# Reading a nanobody interface with a PIN domain protein

The target is a PIN domain-containing protein from Cyanobacteriota.

Target sequence: MSYLLDTNHCSYIINGNPQVTDTLKSSSSVTIGISIITYAELLYMTEKSALKSQNLGAVQVFLSDVDLYFIDEETAIIYSRLKSSVFNYFAPQEKSKRRNFSIENLGFSDHDLWIAATAIQHNLTLVSADSDFRRIHQVQPFPLESWV

Starting nanobody, numbered sequentially rather than by an antibody scheme: EVQLVESGGGLVQPGGSLRLSCAASGFGFHFAIYSWVRQAPGKGLEWIGRINAESNTDYNPSLKSLVTISRDNSKNTLYLQMNSLRAEDTATYYCARGNVFLEDKDPEGVDGLAYWGQGTTVTVSS

All structures and binding outcomes here are computed, not measured.

## CDR1 and CDR3 around target I14

The first design makes the swap F31N in the starting nanobody, our initial reference. Binder F31, in CDR1, rests against target I13, I14, V61 and F62. What is the binding outcome?

Prediction: A large reduction. The variant cannot be placed on the target with confidence. A small polar amide is probably a poor substitute for an aromatic ring among four hydrophobic neighbours.

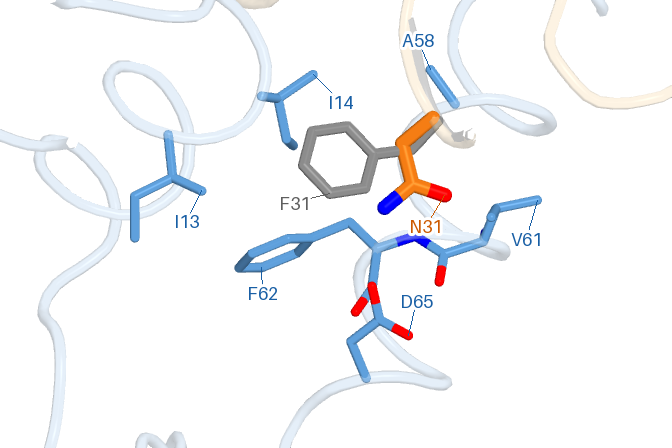
F31N overlaid on the reference pose, with the old side chain gray, the new one orange, and target residues including I13, I14, V61 and F62 blue. Throughout, dashed lines are the polar contacts of just the one model drawn; the text counts only contacts that most of the models share.

Binder V100, in CDR3, touches target I14 and N55, and its backbone hydrogen-bonds to target N15. Does V100L make the binder stickier?

Prediction: No, about equally sticky, so valine stays. Leucine keeps those contacts and also reaches target V59. There seems to be room for an extra carbon, but little reward for it.

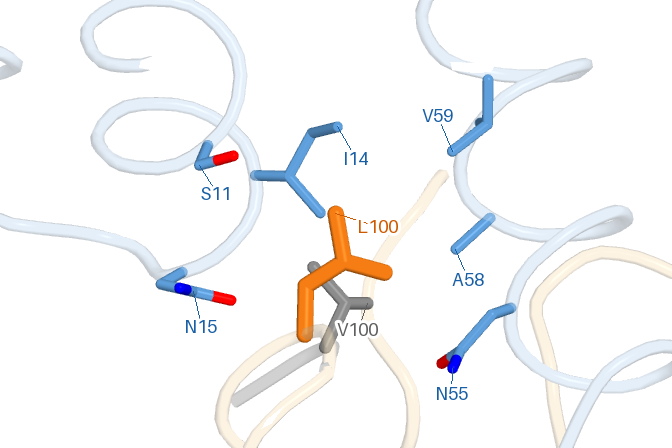
V100L among target I14, N15, N55 and V59.

## CDR2 along the target helix from Q54 to V61

Binder N52 lies against target Q54 and hydrogen-bonds to its backbone. What is your verdict on N52D: tighter, looser or the same?

Prediction: Tighter, and this design becomes the reference. Aspartate still touches Q54, though the hydrogen bond and some neighbouring contacts go. Meanwhile binder F101 gains target S11, L42 and V59, so the benefit may come from better seating of CDR3.

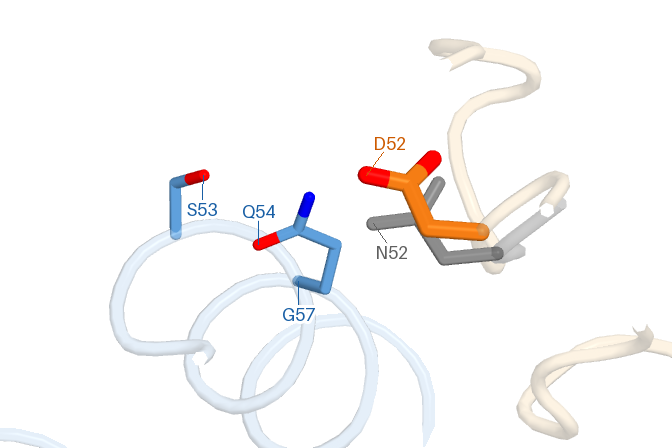
N52D beside target S53, Q54 and G57.

Binder E54 sits against target G57. Does the E54L variant show enhanced affinity over the reference?

Prediction: Yes, greatly enhanced, and the swap is carried forward. Leucine touches the same glycine. Having no side chain, glycine leaves the helix surface exposed, and a nonpolar group plausibly covers it more cheaply than a carboxylate that must shed water.

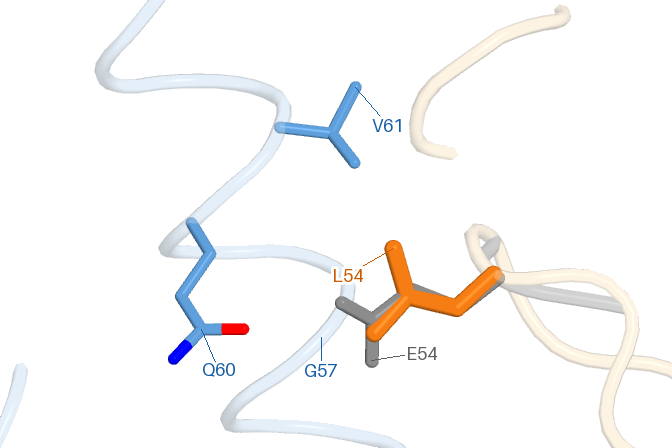
E54L with target G57, Q60 and V61.

Next door, binder A53 contacts target V61. What does A53M do to binding?

Prediction: A large reduction, so alanine stays. No reliable pose emerges. The likely trouble is size, since a space that suits a methyl group may not hold methionine's long side chain.

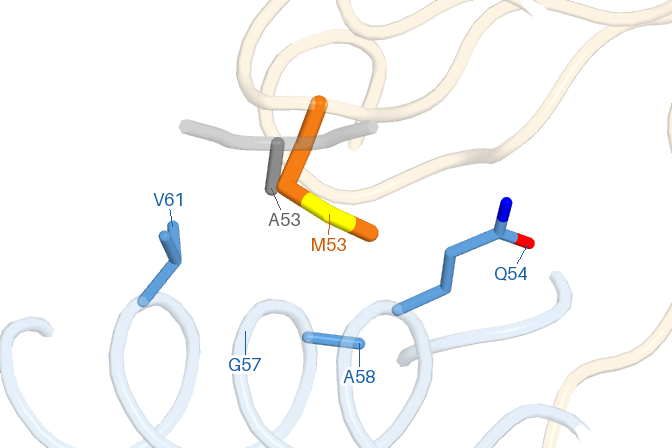
A53M near target Q54, G57, A58 and V61.

## CDR3 near target N15 and A50

Return to binder V100, with its side chain against target I14 and N55 and its backbone bonded to target N15. Does V100S make the binder stickier?

Prediction: No, far less sticky. Serine keeps the backbone bond but loses both packing contacts, and binder F101 trades target M45 and T46 for other partners. Valine's nonpolar bulk apparently fills this site and helps position the neighbouring ring.

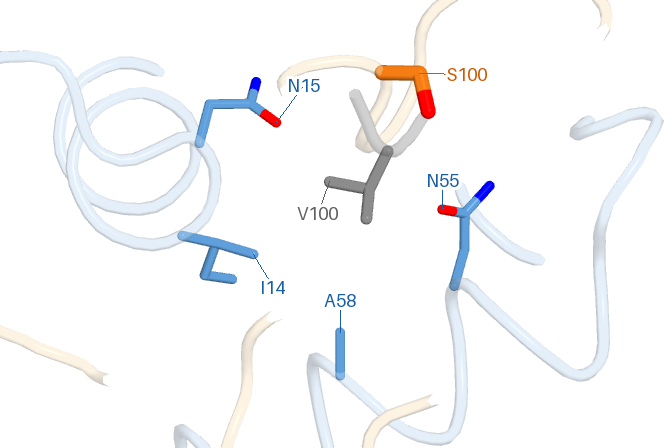
V100S with target I14, N15, N55 and A58.

Binder N99 leans on target N15. Is binding tighter, looser or the same with N99Q?

Prediction: Tighter, and Q99 joins the reference. Glutamine still meets N15, while hydrogen bonds appear from binder D58 to target Q54 and from the binder's F101 backbone to target N55. The longer amide may let the interface settle differently.

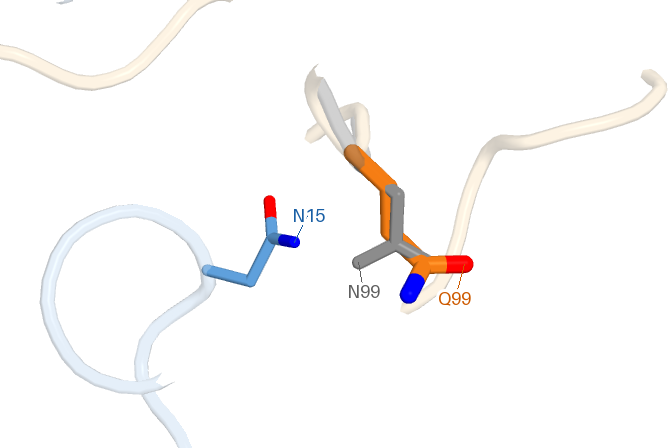
N99Q next to target N15.

Binder L102 shares a backbone-to-backbone hydrogen bond with target A50. Does L102Q enhance affinity over the reference?

Prediction: No, it is comparable, and leucine is kept. The backbone bond survives, although binder D58 loses its bond to target Q54. A contact made through the main chain probably depends little on which of these side chains is attached.

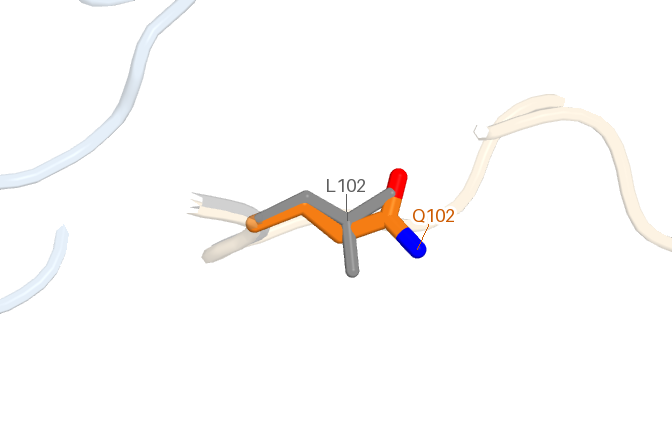
L102Q, with no target residue near enough to be drawn.

Binder position 99 now holds glutamine, in contact with target N15. What is the binding outcome of Q99T?

Prediction: No meaningful shift, so glutamine remains. Threonine only grazes N15, which suggests that close packing there is not what gives glutamine its advantage over asparagine.

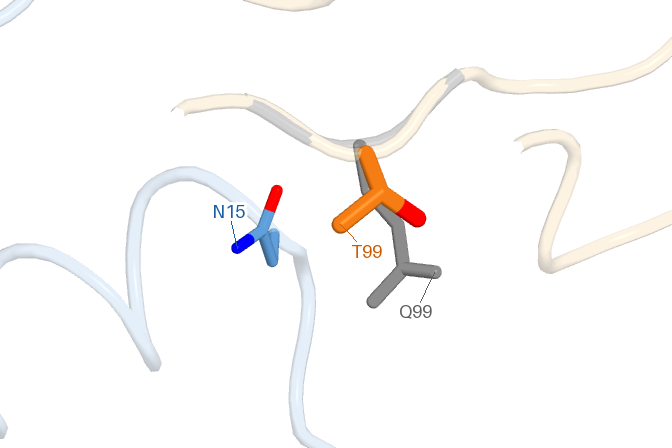
Q99T next to target N15.

## Around target Q54 and N55

Binder I33, in CDR1, touches target Q54. Does trimming it by one carbon, I33V, make the binder stickier?

Prediction: No, far less sticky. Valine still touches Q54, but binder R50 leaves target L51 to bond with Q54, binder D58 loses its own bond there, and binder F101 loses target T46. The missing carbon may support this arrangement, though the contacts do not fully explain so large a drop.

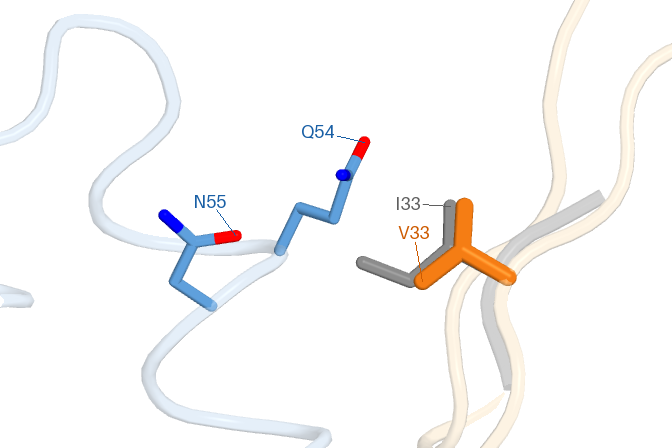
I33V beside target Q54 and N55.

Binder V100 still contacts target I14, N15 and N55 in a reference that now carries Q99. What is the verdict on V100S in this setting: tighter, looser or the same?

Prediction: Much looser. Again serine keeps only the backbone bond to N15, and binder F101 leaves target M45 and T46. New hydrogen bonds elsewhere do not appear to repay the lost packing.

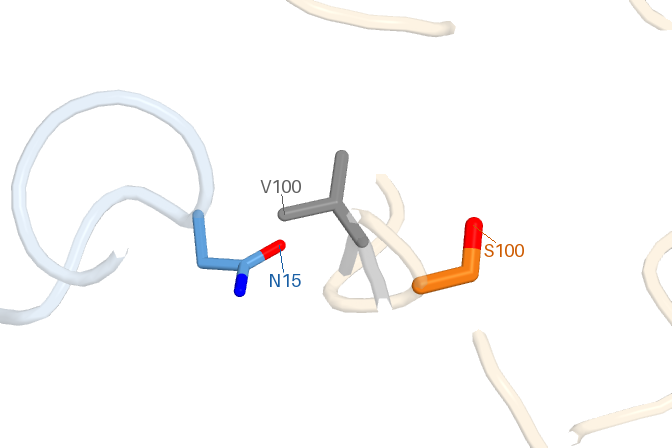
V100S near target N15, with the earlier binder overlaid on the new pose.

## The base and outer stretch of CDR3

Binder R97 hydrogen-bonds to the backbone of target I14. Does the R97F variant show enhanced affinity?

Prediction: No, it is sharply diminished, and the variant has no trustworthy pose. Phenylalanine offers bulk but has neither arginine's charge nor its hydrogen-bond donors, so it probably removes an anchor at the base of the loop.

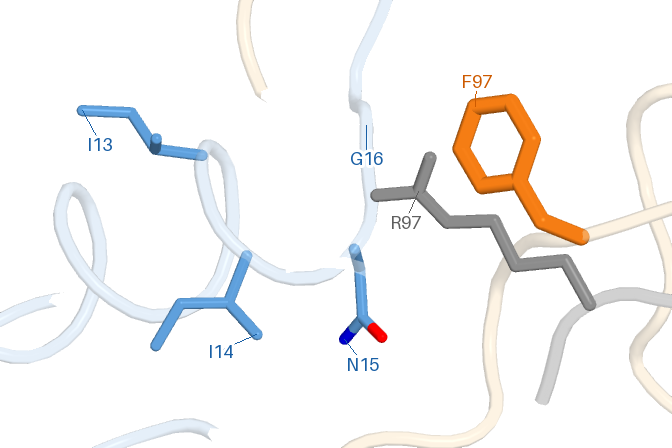
R97F with target I13, I14, N15 and G16.

Farther along the loop, binder K105 only brushes target A50. What happens to binding with K105V?

Prediction: An improvement, and V105 enters the reference. Valine makes equally faint contact with A50, so the contacts do not explain the gain. Removing a charge or stiffening the loop with a branched residue might contribute.

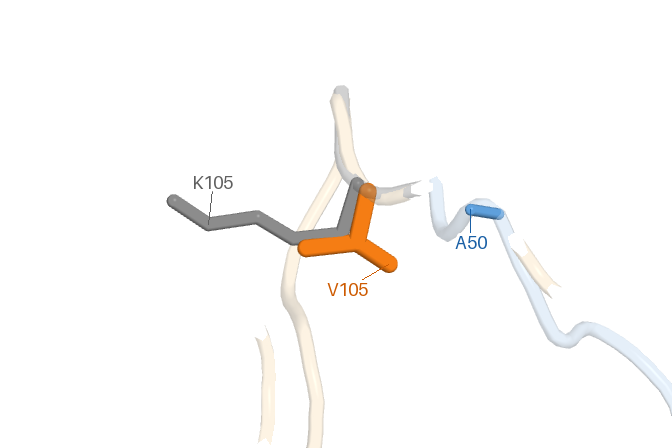
K105V near target A50.

## The target surface from L42 to V59

Binder F101, in CDR3, nestles among target S11, I14, L42, M45 and V59, with its backbone bonded to target N55. Does F101L make the binder stickier?

Prediction: No, less sticky. Leucine retains S11, M45 and the backbone bond but misses I14, L42 and V59, and binder V100 loses target N55. Hydrophobic character alone seems insufficient without the ring's reach.

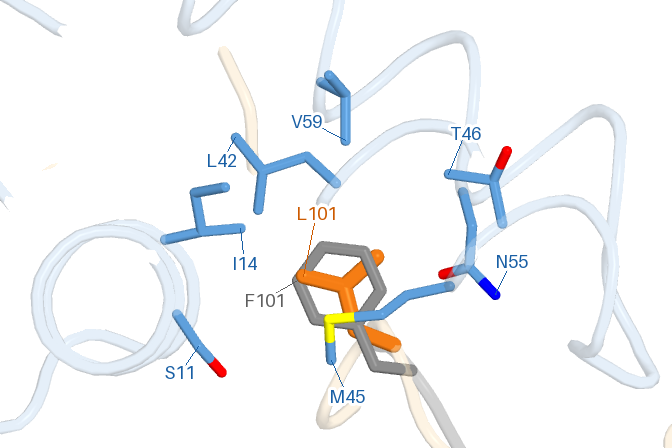
F101L among target S11, I14, L42, M45, N55 and V59.

Binder R50, in CDR2, lies against target L51. Does R50K give tighter, looser or the same binding?

Prediction: Looser. Lysine leaves L51 to touch and hydrogen-bond to target Q54, while binder D58 loses its bond to that residue. The charge is unchanged, so arginine's length and flat end group are the likelier assets.

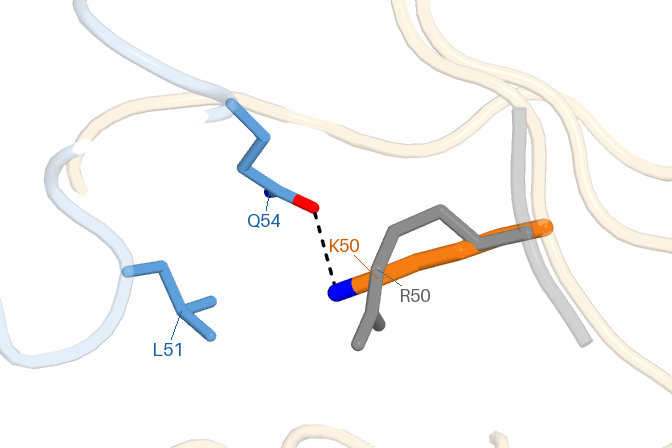
R50K with target L51 and Q54.

Consider binder F101 again, its ring against target S11, I14, L42, M45 and V59. Does F101A enhance affinity over the reference?

Prediction: No, it is greatly diminished. Alanine touches only M45, and the backbone bond to target N55 disappears. The order of phenylalanine, then leucine, then alanine suggests that this pocket rewards being filled.

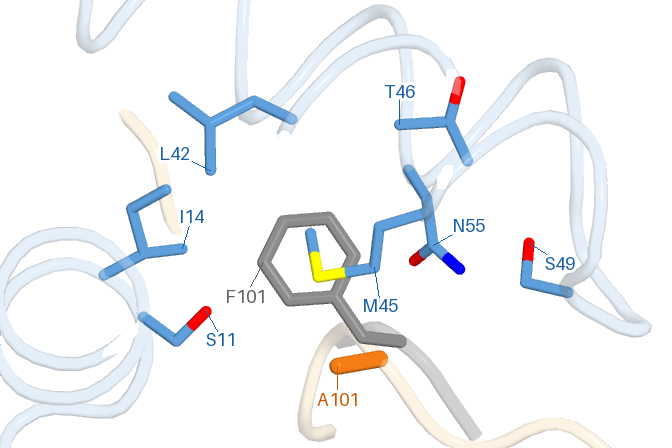
F101A among target S11, I14, L42, M45 and N55.

## CDR3 beside target I14 to G16

The swap R97Y puts a ring with a hydroxyl where binder R97 bonds to the backbone of target I14. What is the binding outcome?

Prediction: A large reduction. Tyrosine lies against target N15 and G16 and bonds to the G16 backbone, and further contacts appear elsewhere, but the I14 bond is gone. Both aromatic swaps fare badly, which points to arginine's charge or bonding geometry.

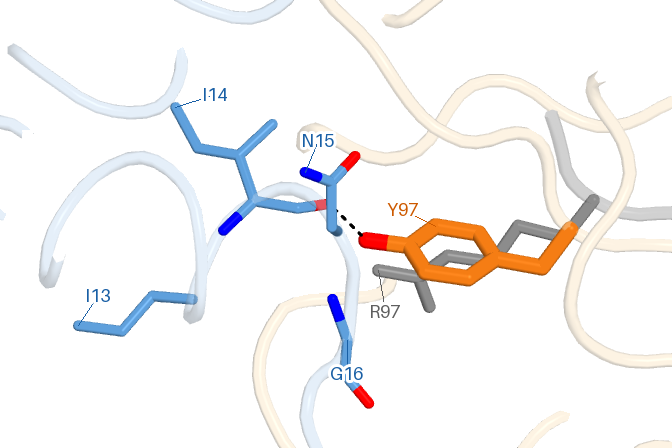
R97Y with target I13, I14, N15 and G16.

Binder V100 keeps its contacts with target I14, N15 and N55 in the present reference. Does V100L make this version stickier?

Prediction: No, about equally sticky, and the reference stands. Leucine holds those contacts and adds target A58, while binder Q99 loses target N15 and binder F101 loses target L42. The gains and losses may simply cancel.

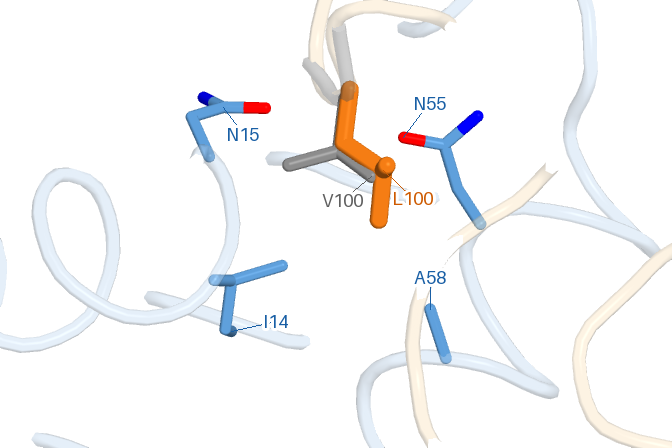
V100L with target I14, N15, N55 and A58.

## The interface as a whole

The best design carries N52D, E54L, N99Q and K105V. It is predicted to bind far better than the start, and its interface is modelled with confidence.

Final sequence: EVQLVESGGGLVQPGGSLRLSCAASGFGFHFAIYSWVRQAPGKGLEWIGRIDALSNTDYNPSLKSLVTISRDNSKNTLYLQMNSLRAEDTATYYCARGQVFLEDVDPEGVDGLAYWGQGTTVTVSS

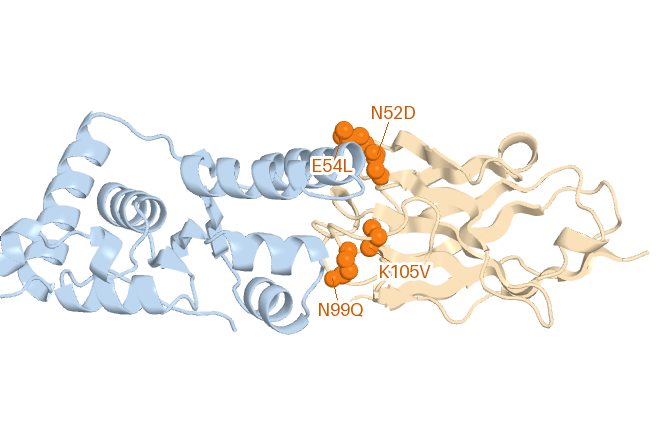
The final complex, with the target pale blue, the binder pale orange, and side chains that differ from the start as orange spheres.

So what does this target want from a binder? The predictions favor a well-fitted hydrophobic centre. Aromatic rings suit binder position 31, against target I13, I14, V61 and F62, and position 101, reaching target L42, M45 and V59. Binder position 100 takes valine or leucine. Along the target helix, the predictions favor a nonpolar leucine at binder 54 over target G57, a small alanine at 53, aspartate at 52 and the full isoleucine at 33.

Around that centre, they favor arginine at binder 97, bonded to the target's I14 backbone, and at binder 50, against target L51. The binder's edge is more forgiving: glutamine and threonine do about equally well at 99, as do leucine and glutamine at 102, while valine is preferred to lysine at 105.

The changes predicted to cost binding are small or polar replacements at binder 31, 100 and 101, added bulk at 53, and aromatic rings at 97. Even conservative swaps such as I33V and R50K deserve caution near target Q54, where a small change can rearrange the neighbours' modelled contacts.